Designing a minibinder against 3-deoxy-manno-octulosonate cytidylyltransferase

A phenylalanine on a β-strand, with helices nearby, marks this site on the bacterial enzyme 3-deoxy-manno-octulosonate cytidylyltransferase. The binder is a 92-residue miniprotein. All structures and binding outcomes here are predictions, with no measured affinities behind them.

Target sequence: MKIIGLIPVRLSSKRLKHKALLKIKNLPMIVHTYRRAKMSRLLDDVIVCIESKKIEKELKKFNVKYIFTSKKHINGTERIAEAAKKIKADIFIDIQGDEPLIDPKNIDSLIKFHKKK

Starting binder: MRILIVSFFYDLILPPSSDLYYIYDPGDGELTDRDPLKLTEEQKEALKRAARSRIEALKRVLPDAEVESVPIGRGPDGRALVSITLRLPDEQ

Predicted complex (target, then binder):
Amino acid sequence: MKIIGLIPVRLSSKRLKHKALLKIKNLPMIVHTYRRAKMSRLLDDVIVCIESKKIEKELKKFNVKYIFTSKKHINGTERIAEAAKKIKADIFIDIQGDEPLIDPKNIDSLIKFHKKK
Amino acid sequence: MRILIVSFFYDLILPPSSDLYYIYDPGDGELTDRDPLKLTEEQKEALKRAARSRIEALKRVLPDAEVESVPIGRGPDGRALVSITLRLPDEQ
Repeated sequence: MKIIGLIPVRLSSKRLKHKALLKIKNLPMIVHTYRRAKMSRLLDDVIVCIESKKIEKELKKFNVKYIFTSKKHINGTERIAEAAKKIKADIFIDIQGDEPLIDPKNIDSLIKFHKKK
Repeated sequence: MRILIVSFFYDLILPPSSDLYYIYDPGDGELTDRDPLKLTEEQKEALKRAARSRIEALKRVLPDAEVESVPIGRGPDGRALVSITLRLPDEQ
């Protein structure tokens, strides 16, 4: 069974452009999100879903796994849906960068909850 | 079988409970003979609208995906955690 965490990212928003690239303690926010998610014990991998080469450039600097998705998506939900279509895995979990699920214990709890169903 | 789980928080604080409330799309049948969260009809309708909006977005990209379930429970910060579980078609 292969379980993949998907983190959707885009550069633009009405309120704050390039929020994913804002630096916290000398690392872009998206790198913090990725590394926190990678601490999950139950995810087999984490893949960042991006639309722009500017984000790709930063992800390469920090060896973050990523996949390109269409710029036409209007939200992270559609972006994750495209990624799930393109990646081979059994279970996909969306991981939003500003939500409590970013905590690896919460990601693991969600996976355990699904398995009990 | 492949599963996609999309979760979001709804701005509603729930009392402690291990029980779940299940939202269904039209046509899924009824498995909600209990409401352990004691939601009002207005709250149920708002949650259904929020879930349907996201399901529509998912199906625009994955039209052959089927909603398996939409459980609602108490998230880590006490807010309602809505989890949309989709079954994806097997790869050809």

That phenylalanine is target Phe92. The binder's first strand pairs with the target's through backbone hydrogen bonds from Ile3 and Ile5 to target Asp90, Phe92 and Asp94. Binder Leu58, Val61 and Leu62 rest on the target helix running from Thr77 to Lys85, while binder Leu20 and Pro71 meet target Phe113 on another helix. Every mutation is in the binder, and each mutant is compared with the working design, the best so far, which is initially the starting sequence.

1. What happens with Leu4Trp, Leu20Tyr, Val61Trp and Leu62Trp? The mutant is predicted to bind more weakly. Trp4 keeps target Phe92 but trades Ala84 for Thr77 and Ile80, and Tyr20 adds target Ser109 and Leu110. Trp61 leaves target Ala81 and Glu82 and reaches Ile74, while Trp62 keeps the leucine's partners. The binder shifts, suggesting that these large rings do not all fit the original arrangement.

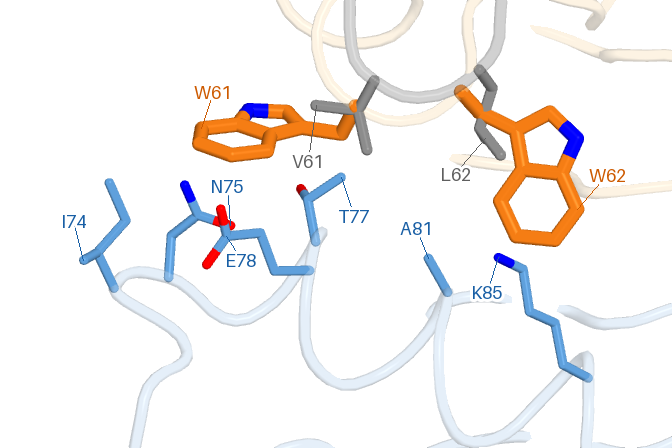
Val61Trp and Leu62Trp near target Glu78, Ala81 and Lys85, with the old binder laid onto the new pose, old side chains gray, new ones orange and target residues blue. These views use one predicted model apiece and draw its polar contacts as dashes; some don't hold up in repeat predictions, and the text doesn't count them.

2. How do Arg2Gln, Ile5Lys, Leu20Gly and Arg79Phe fare together? Their predicted effect is negative. Lys5 preserves the strand pairing but loses the isoleucine's packing against target Ile93, Leu110 and His114, a largely nonpolar patch that probably suits a charge poorly. Gly20 gives up target Phe113. Gln2 bonds to the backbone of target Ala89 instead of Ala84, and position 79 stays off the interface.

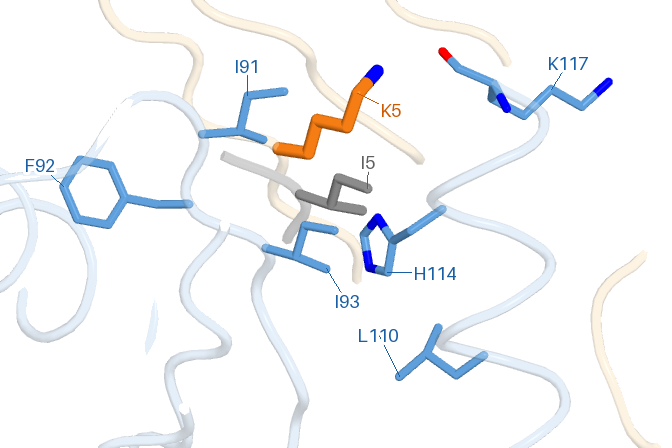
Ile5Lys with target Ile93, Leu110 and His114.

3. What comes of Arg2Lys, Phe9Asp and Arg79Lys? The combination is predicted to be neutral, and the working design stays. Arg2 bonds only to the backbone of target Ala84, whereas Lys2 also reaches the backbone of Lys85 and Ile87 and lies against Phe92. Asp9, however, puts a negative charge beside target Glu99, so a gain and a penalty may cancel. Lys79 makes no lasting contact.

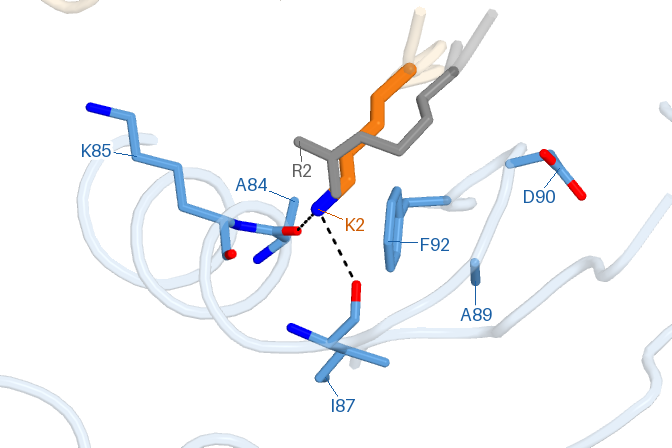
Arg2Lys with target Ala84, Lys85, Ile87 and Phe92.

4. What is the effect of Leu4Gly, Ile5Pro, Phe9Pro and Pro76Thr? It is computed to be unfavorable. Gly4 has no side chain to cover target Phe92, and Pro5 lacks the amide hydrogen needed for normal strand pairing. The backbone bonds from binder positions 3 and 5 disappear and the binder moves, plausibly because the strand is disrupted. Pro9 is away from the target, and Thr76 only grazes it.

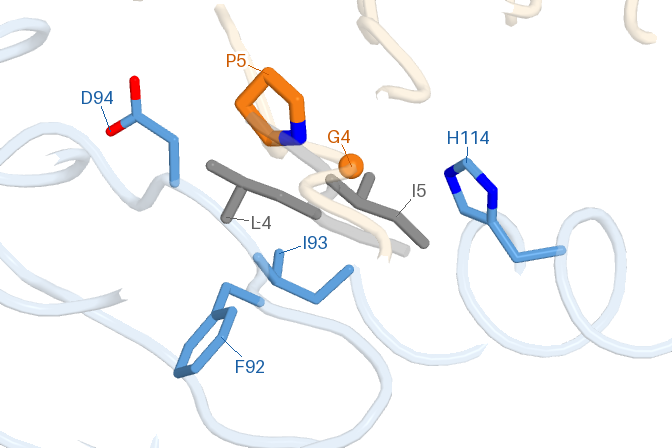
Ile5Pro and Leu4Gly with target Phe92, Ile93 and Asp94, the old binder laid onto the new pose.

5. What do Arg54Lys, Arg60Tyr and Leu62Lys do? This mutant is predicted to bind much more weakly. Leu62 rests on target Ala81 and Lys85, but Lys62 holds neither, perhaps because its charge is unwelcome near Lys85. The two arginines' faint contacts with target Thr77 and Glu78 also go. The binder shifts, and its Val61 comes off target Ala81.

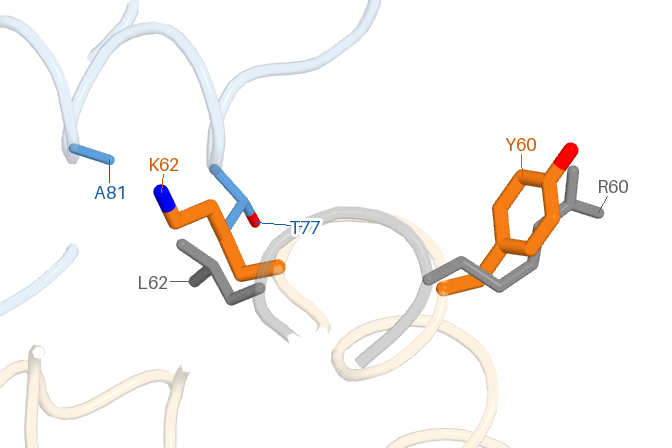
Leu62Lys and Arg60Tyr with target Thr77 and Ala81, the old binder laid onto the new pose.

6. How does a mutant with Val6Ala, Leu62Ala, Arg79Lys and Ser83Gly compare? The set is predicted to be deleterious. Ala6 only brushes target Asp94, where valine packs, and Ala62 loses target Ala81 and scarcely reaches Lys85. Positions 79 and 83 have little or no contact to lose. The shorter side chains probably leave the interface less well filled.

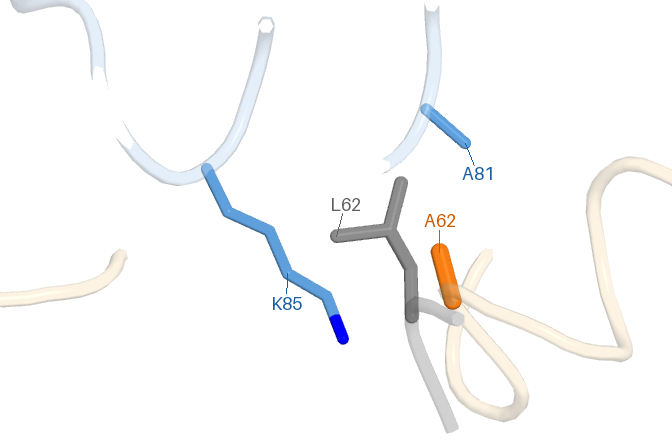
Leu62Ala with target Ala81 and Lys85.

7. What follows from Phe9Tyr, Leu20Lys and Leu62Pro? Weaker binding is predicted. Tyr9, like the phenylalanine, just grazes target Glu99. Lys20 leaves target Phe113, although binder Tyr21 now meets that ring, and Pro62 loses target Ala81 and Lys85. Giving up two nonpolar contact points is a likely cost.

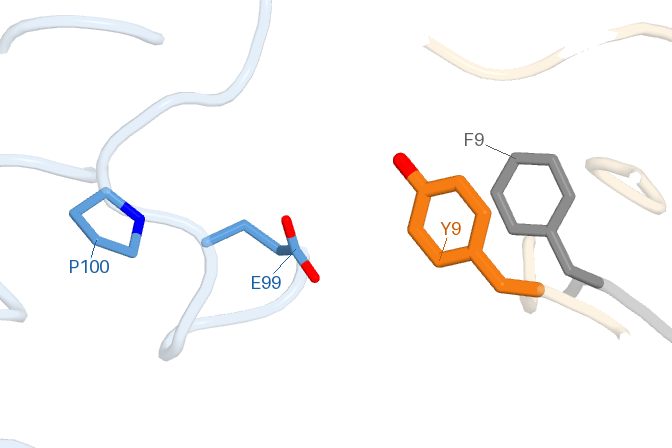
Phe9Tyr with target Glu99 and Pro100.

8. What about Met1Lys, Ser7His and Leu58Phe? Predicted binding is essentially unchanged, so the working design stays. His7 keeps the serine's backbone bond to target Asp94, adds a second hydrogen bond there and touches Leu110. Phe58 extends from target Thr77 to Ala81, and position 1 remains peripheral. Binder Leu4 loses target Ala84, but the contacts do not clearly explain why the additions bring no gain.

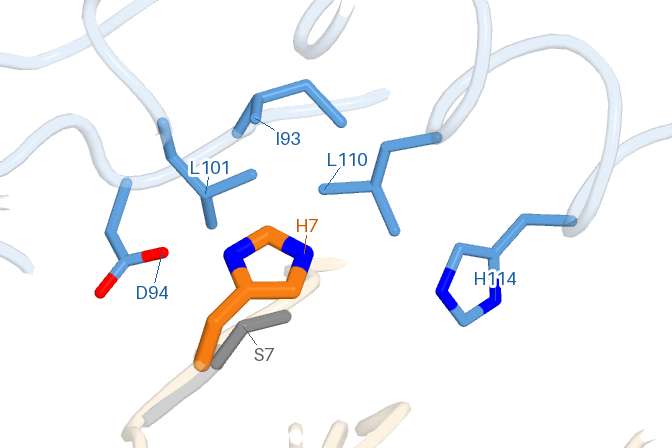
Ser7His with target Asp94 and Leu110.

9. How do Arg2Lys, Ser7Pro and Ser18Asp turn out? The mutant is predicted to bind much more tightly and becomes the working design. Lys2 again bonds to the backbone of target Ala84, Lys85 and Ile87, where carbonyls at the helix end should suit its amino group. Pro7 exchanges the serine's hydrogen bond for packing against target Asp94, Leu101 and Leu110. Asp18 makes a new backbone-mediated bond with target Lys116. The binder shifts, bringing Ile3 and Ile5 against target Ile91. No single mutation can take the credit, and Lys2 also appears in the neutral third mutant.

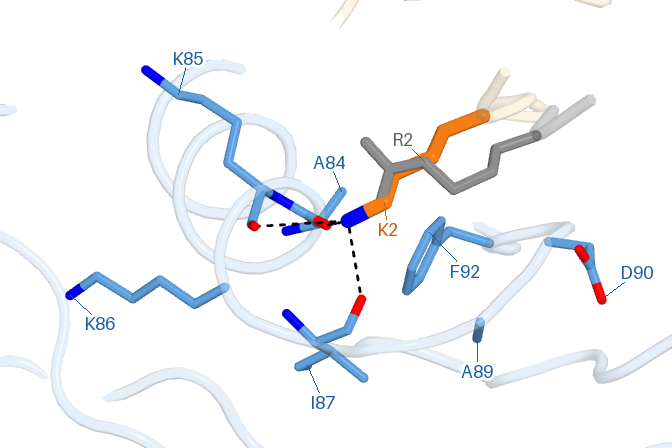
Arg2Lys with target Ala84, Lys85, Ile87 and Phe92.

10. What results from Met1Leu, Ile5Gln, Glu68Asp and Leu81Phe? The predicted effect is strongly negative. Gln5 keeps the strand pairing and bonds to the backbone of target Leu110, but loses Ile91 and His114; a polar amide may fit this patch poorly. Phe81 trades target Phe113 for Asn106. Asp68 preserves the salt bridge to target Lys117, and position 1 still hardly touches the target.

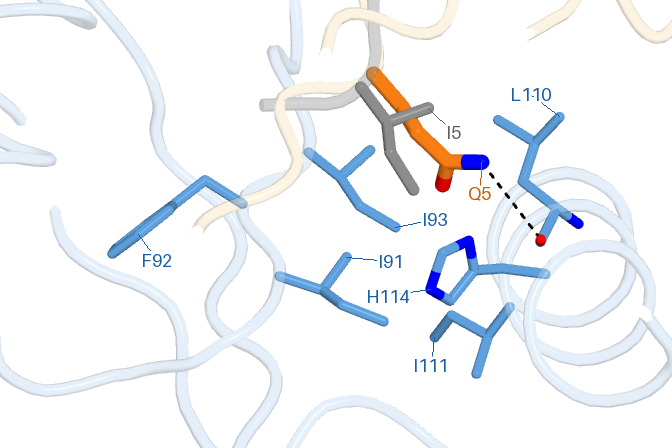
Ile5Gln with target Ile91, Ile93, Leu110 and His114.

11. What is the outcome of Ile3Asp, Phe9Glu, Pro76Thr and Ser83Ala? The set is computed to be favorable, and all four are carried into the working design. Asp3 keeps the strand pairing and replaces packing on target Ile91 with a hydrogen bond to His114. Where Pro76 simply rests on target Lys105 and Asn106, Thr76 forms hydrogen bonds with Asp103 and Asn106. These polar links may outweigh Glu9's loss of packing on target Pro100 and Asn106, though none is tested alone. Position 83 remains marginal.

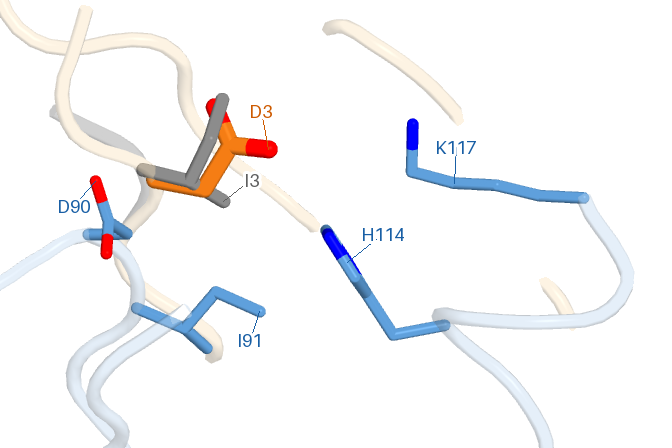
Ile3Asp with target Asp90, Ile91 and His114.

12. What do Val6Phe, Pro7Leu, Tyr22Ser and Gly73Ala bring? They are predicted to be strongly deleterious. Phe6 gains packing on target Thr77, Ile80 and Asp94, while Leu7 swaps Asp94 for Ile102. Ser22 loses the tyrosine's contact with target Lys117, and Ala73 only skims Leu110. The binder moves and its Asp18 and Leu20 release target Lys116, so the added bulk may displace it.

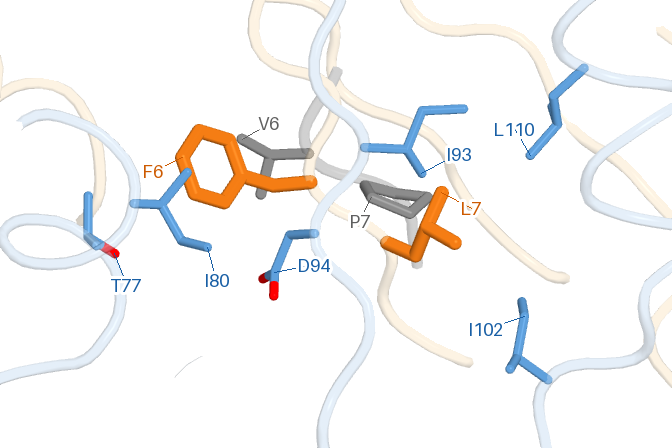
Pro7Leu and Val6Phe with target Thr77, Ile80, Asp94 and Leu110.

13. How does the combination of Pro7Leu, Leu20Met and Tyr22Ile behave? Binding is predicted to be far weaker. Leu7 holds target Leu110 but loses Asp94. Met20 lets go of target Phe113 and Lys116, and Ile22 of Lys117. The hydrogen bonds from binder Asp3 to target His114 and from binder Asp18 to target Lys116 vanish too. All three replacements are nonpolar, which suggests that shape matters as well as hydrophobicity.

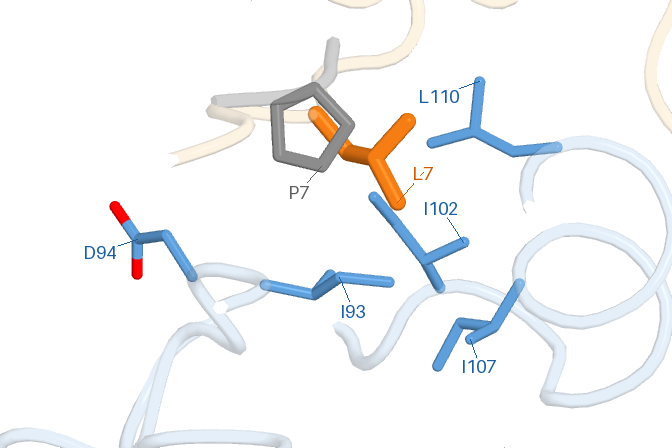
Pro7Leu with target Asp94, Ile102 and Leu110.

14. What happens under Lys2Ala, Pro7Met and Asp18Ser? The result is computed to be highly unfavorable. Ala2 still touches target Phe92 but has no amino group to bond with the helix end. Met7 trades target Asp94 for Ile102, and Ser18 loses target Lys116. These are the three positions changed in the ninth mutant, which supports their joint importance without separating them.

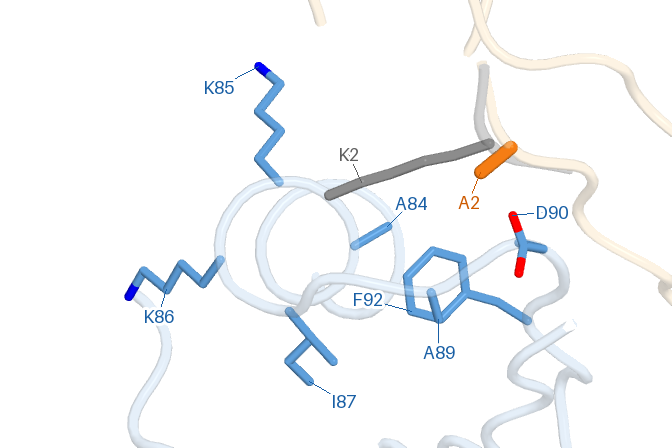
Lys2Ala with target Ala84, Lys85, Ile87 and Phe92.

15. What effect do Lys2Arg, Glu68Lys, Gly73His and Arg87His have? The predicted effect is negative. Arg2 retains only the bond to target Ala84. Lys68 reverses a charge and loses the salt bridge to target Lys117, while binder Asp18, Leu20 and Tyr22 lose their holds on target Lys116 and Lys117. His73 gains target Ser109, Leu110 and Phe113, and His87 removes a positive charge near target Lys117, but these apparently do not compensate.

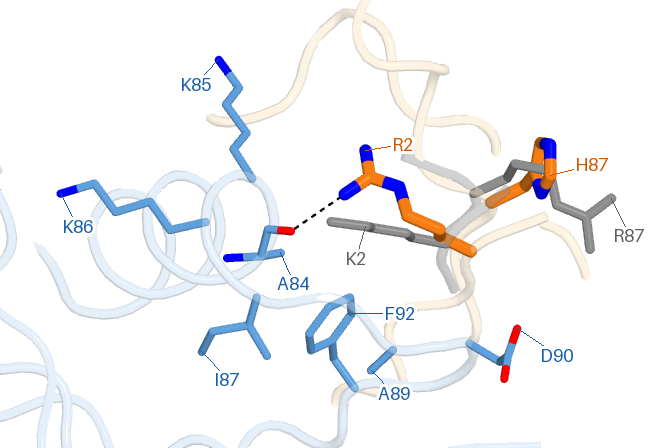
Lys2Arg and Arg87His, with target Ala84, Lys85 and Ile87 drawn.

16. How do Ile5Trp, Pro71Trp and Thr76Glu fare? The mutant is predicted to bind far more weakly. Both tryptophans keep their old partners and add target Leu110, with Trp5 also reaching Ile111. Yet target His114, Lys116 and Phe113 lose binder Asp3, Leu20 and Leu81, respectively, which may reflect crowding. Glu76 replaces the threonine's hydrogen bond to target Asp103 with a probably repulsive pairing of negative charges.

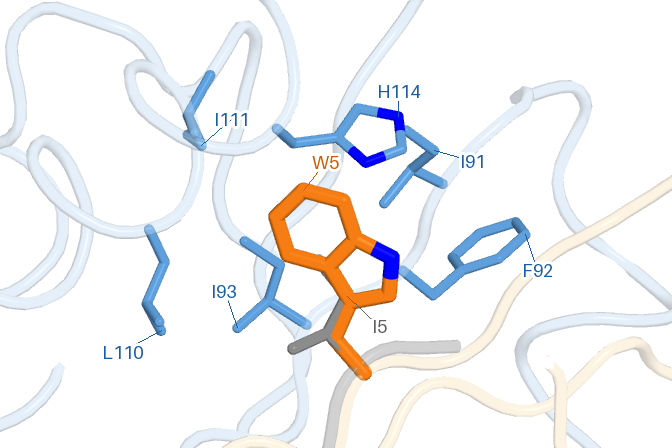
Ile5Trp with target Ile91, Leu110, Ile111 and His114.

17. What comes of Asp3Pro, Tyr10Pro, Arg74Ser and Glu91Ser? The set is predicted to be markedly deleterious. Pro3 keeps a backbone bond to target Phe92 but loses the one to Asp90, as expected without an amide hydrogen, and now merely packs on His114. Ser91 drops the salt bridge to target Lys85. Positions 10 and 74 have little or no contact either way, although a strand proline at 10 could strain the binder's fold.

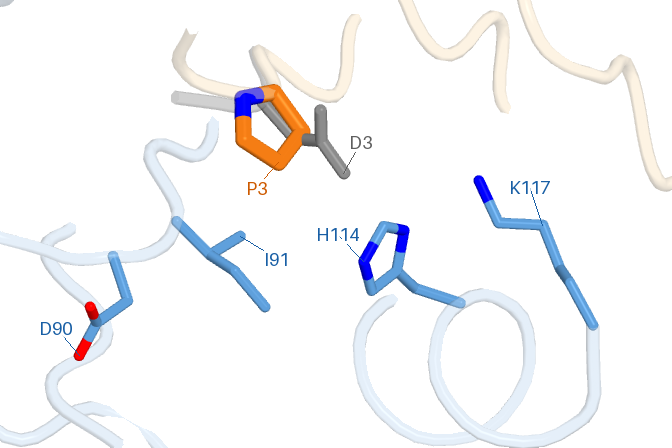
Asp3Pro with target Asp90, Ile91 and His114.

The best design overall is the eleventh mutant, which is predicted to bind much more tightly than the start and has a confidently modelled interface. It carries Arg2Lys, Ile3Asp, Ser7Pro, Phe9Glu, Ser18Asp, Pro76Thr and Ser83Ala.

Final binder: MKDLIVPFEYDLILPPSDDLYYIYDPGDGELTDRDPLKLTEEQKEALKRAARSRIEALKRVLPDAEVESVPIGRGTDGRALVAITLRLPDEQ

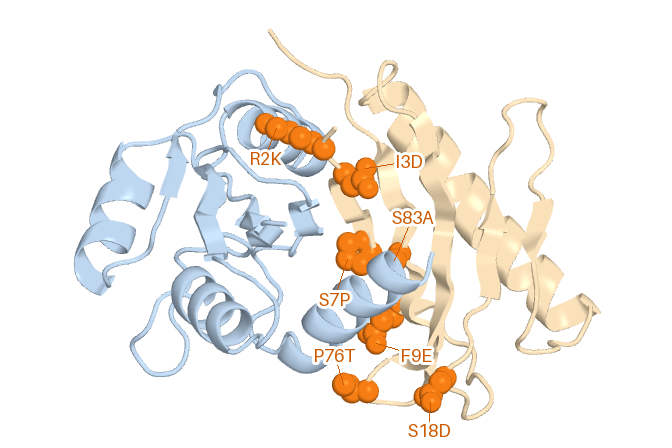
The whole final complex, with the target pale blue, the binder pale orange and side chains that differ from the start as orange spheres.

What does this target want from a binder? Since mutations come in groups, each preference is an inference. The predictions favor a strand paired with target Asp90, Phe92 and Asp94, with Leu4 covering Phe92 and a medium-sized nonpolar side chain, Ile5, against Ile91, Ile93 and His114. Compact Pro7 suits the space by target Asp94 and Leu110. Binder Leu20, Pro71 and Leu81 cover target Phe113, while Val61 and Leu62 rest on the helix bearing target Thr77 and Ala81.

Around this core, the predictions favor matched polar groups: binder Lys2 at the helix end near target Ala84, Asp3 at target His114, Thr76 at target Asp103 and Asp18 by target Lys116. Binder Glu68 and Glu91 balance target Lys117 and Lys85, and Tyr22 lies against Lys117. The predictions disfavor proline at binder positions 3 and 5, polar or very bulky side chains at 5, leucine or methionine at 7, replacing Leu20 or Leu62, and an acid facing target Asp103. Extra contacts from large rings are no guarantee of tighter predicted binding.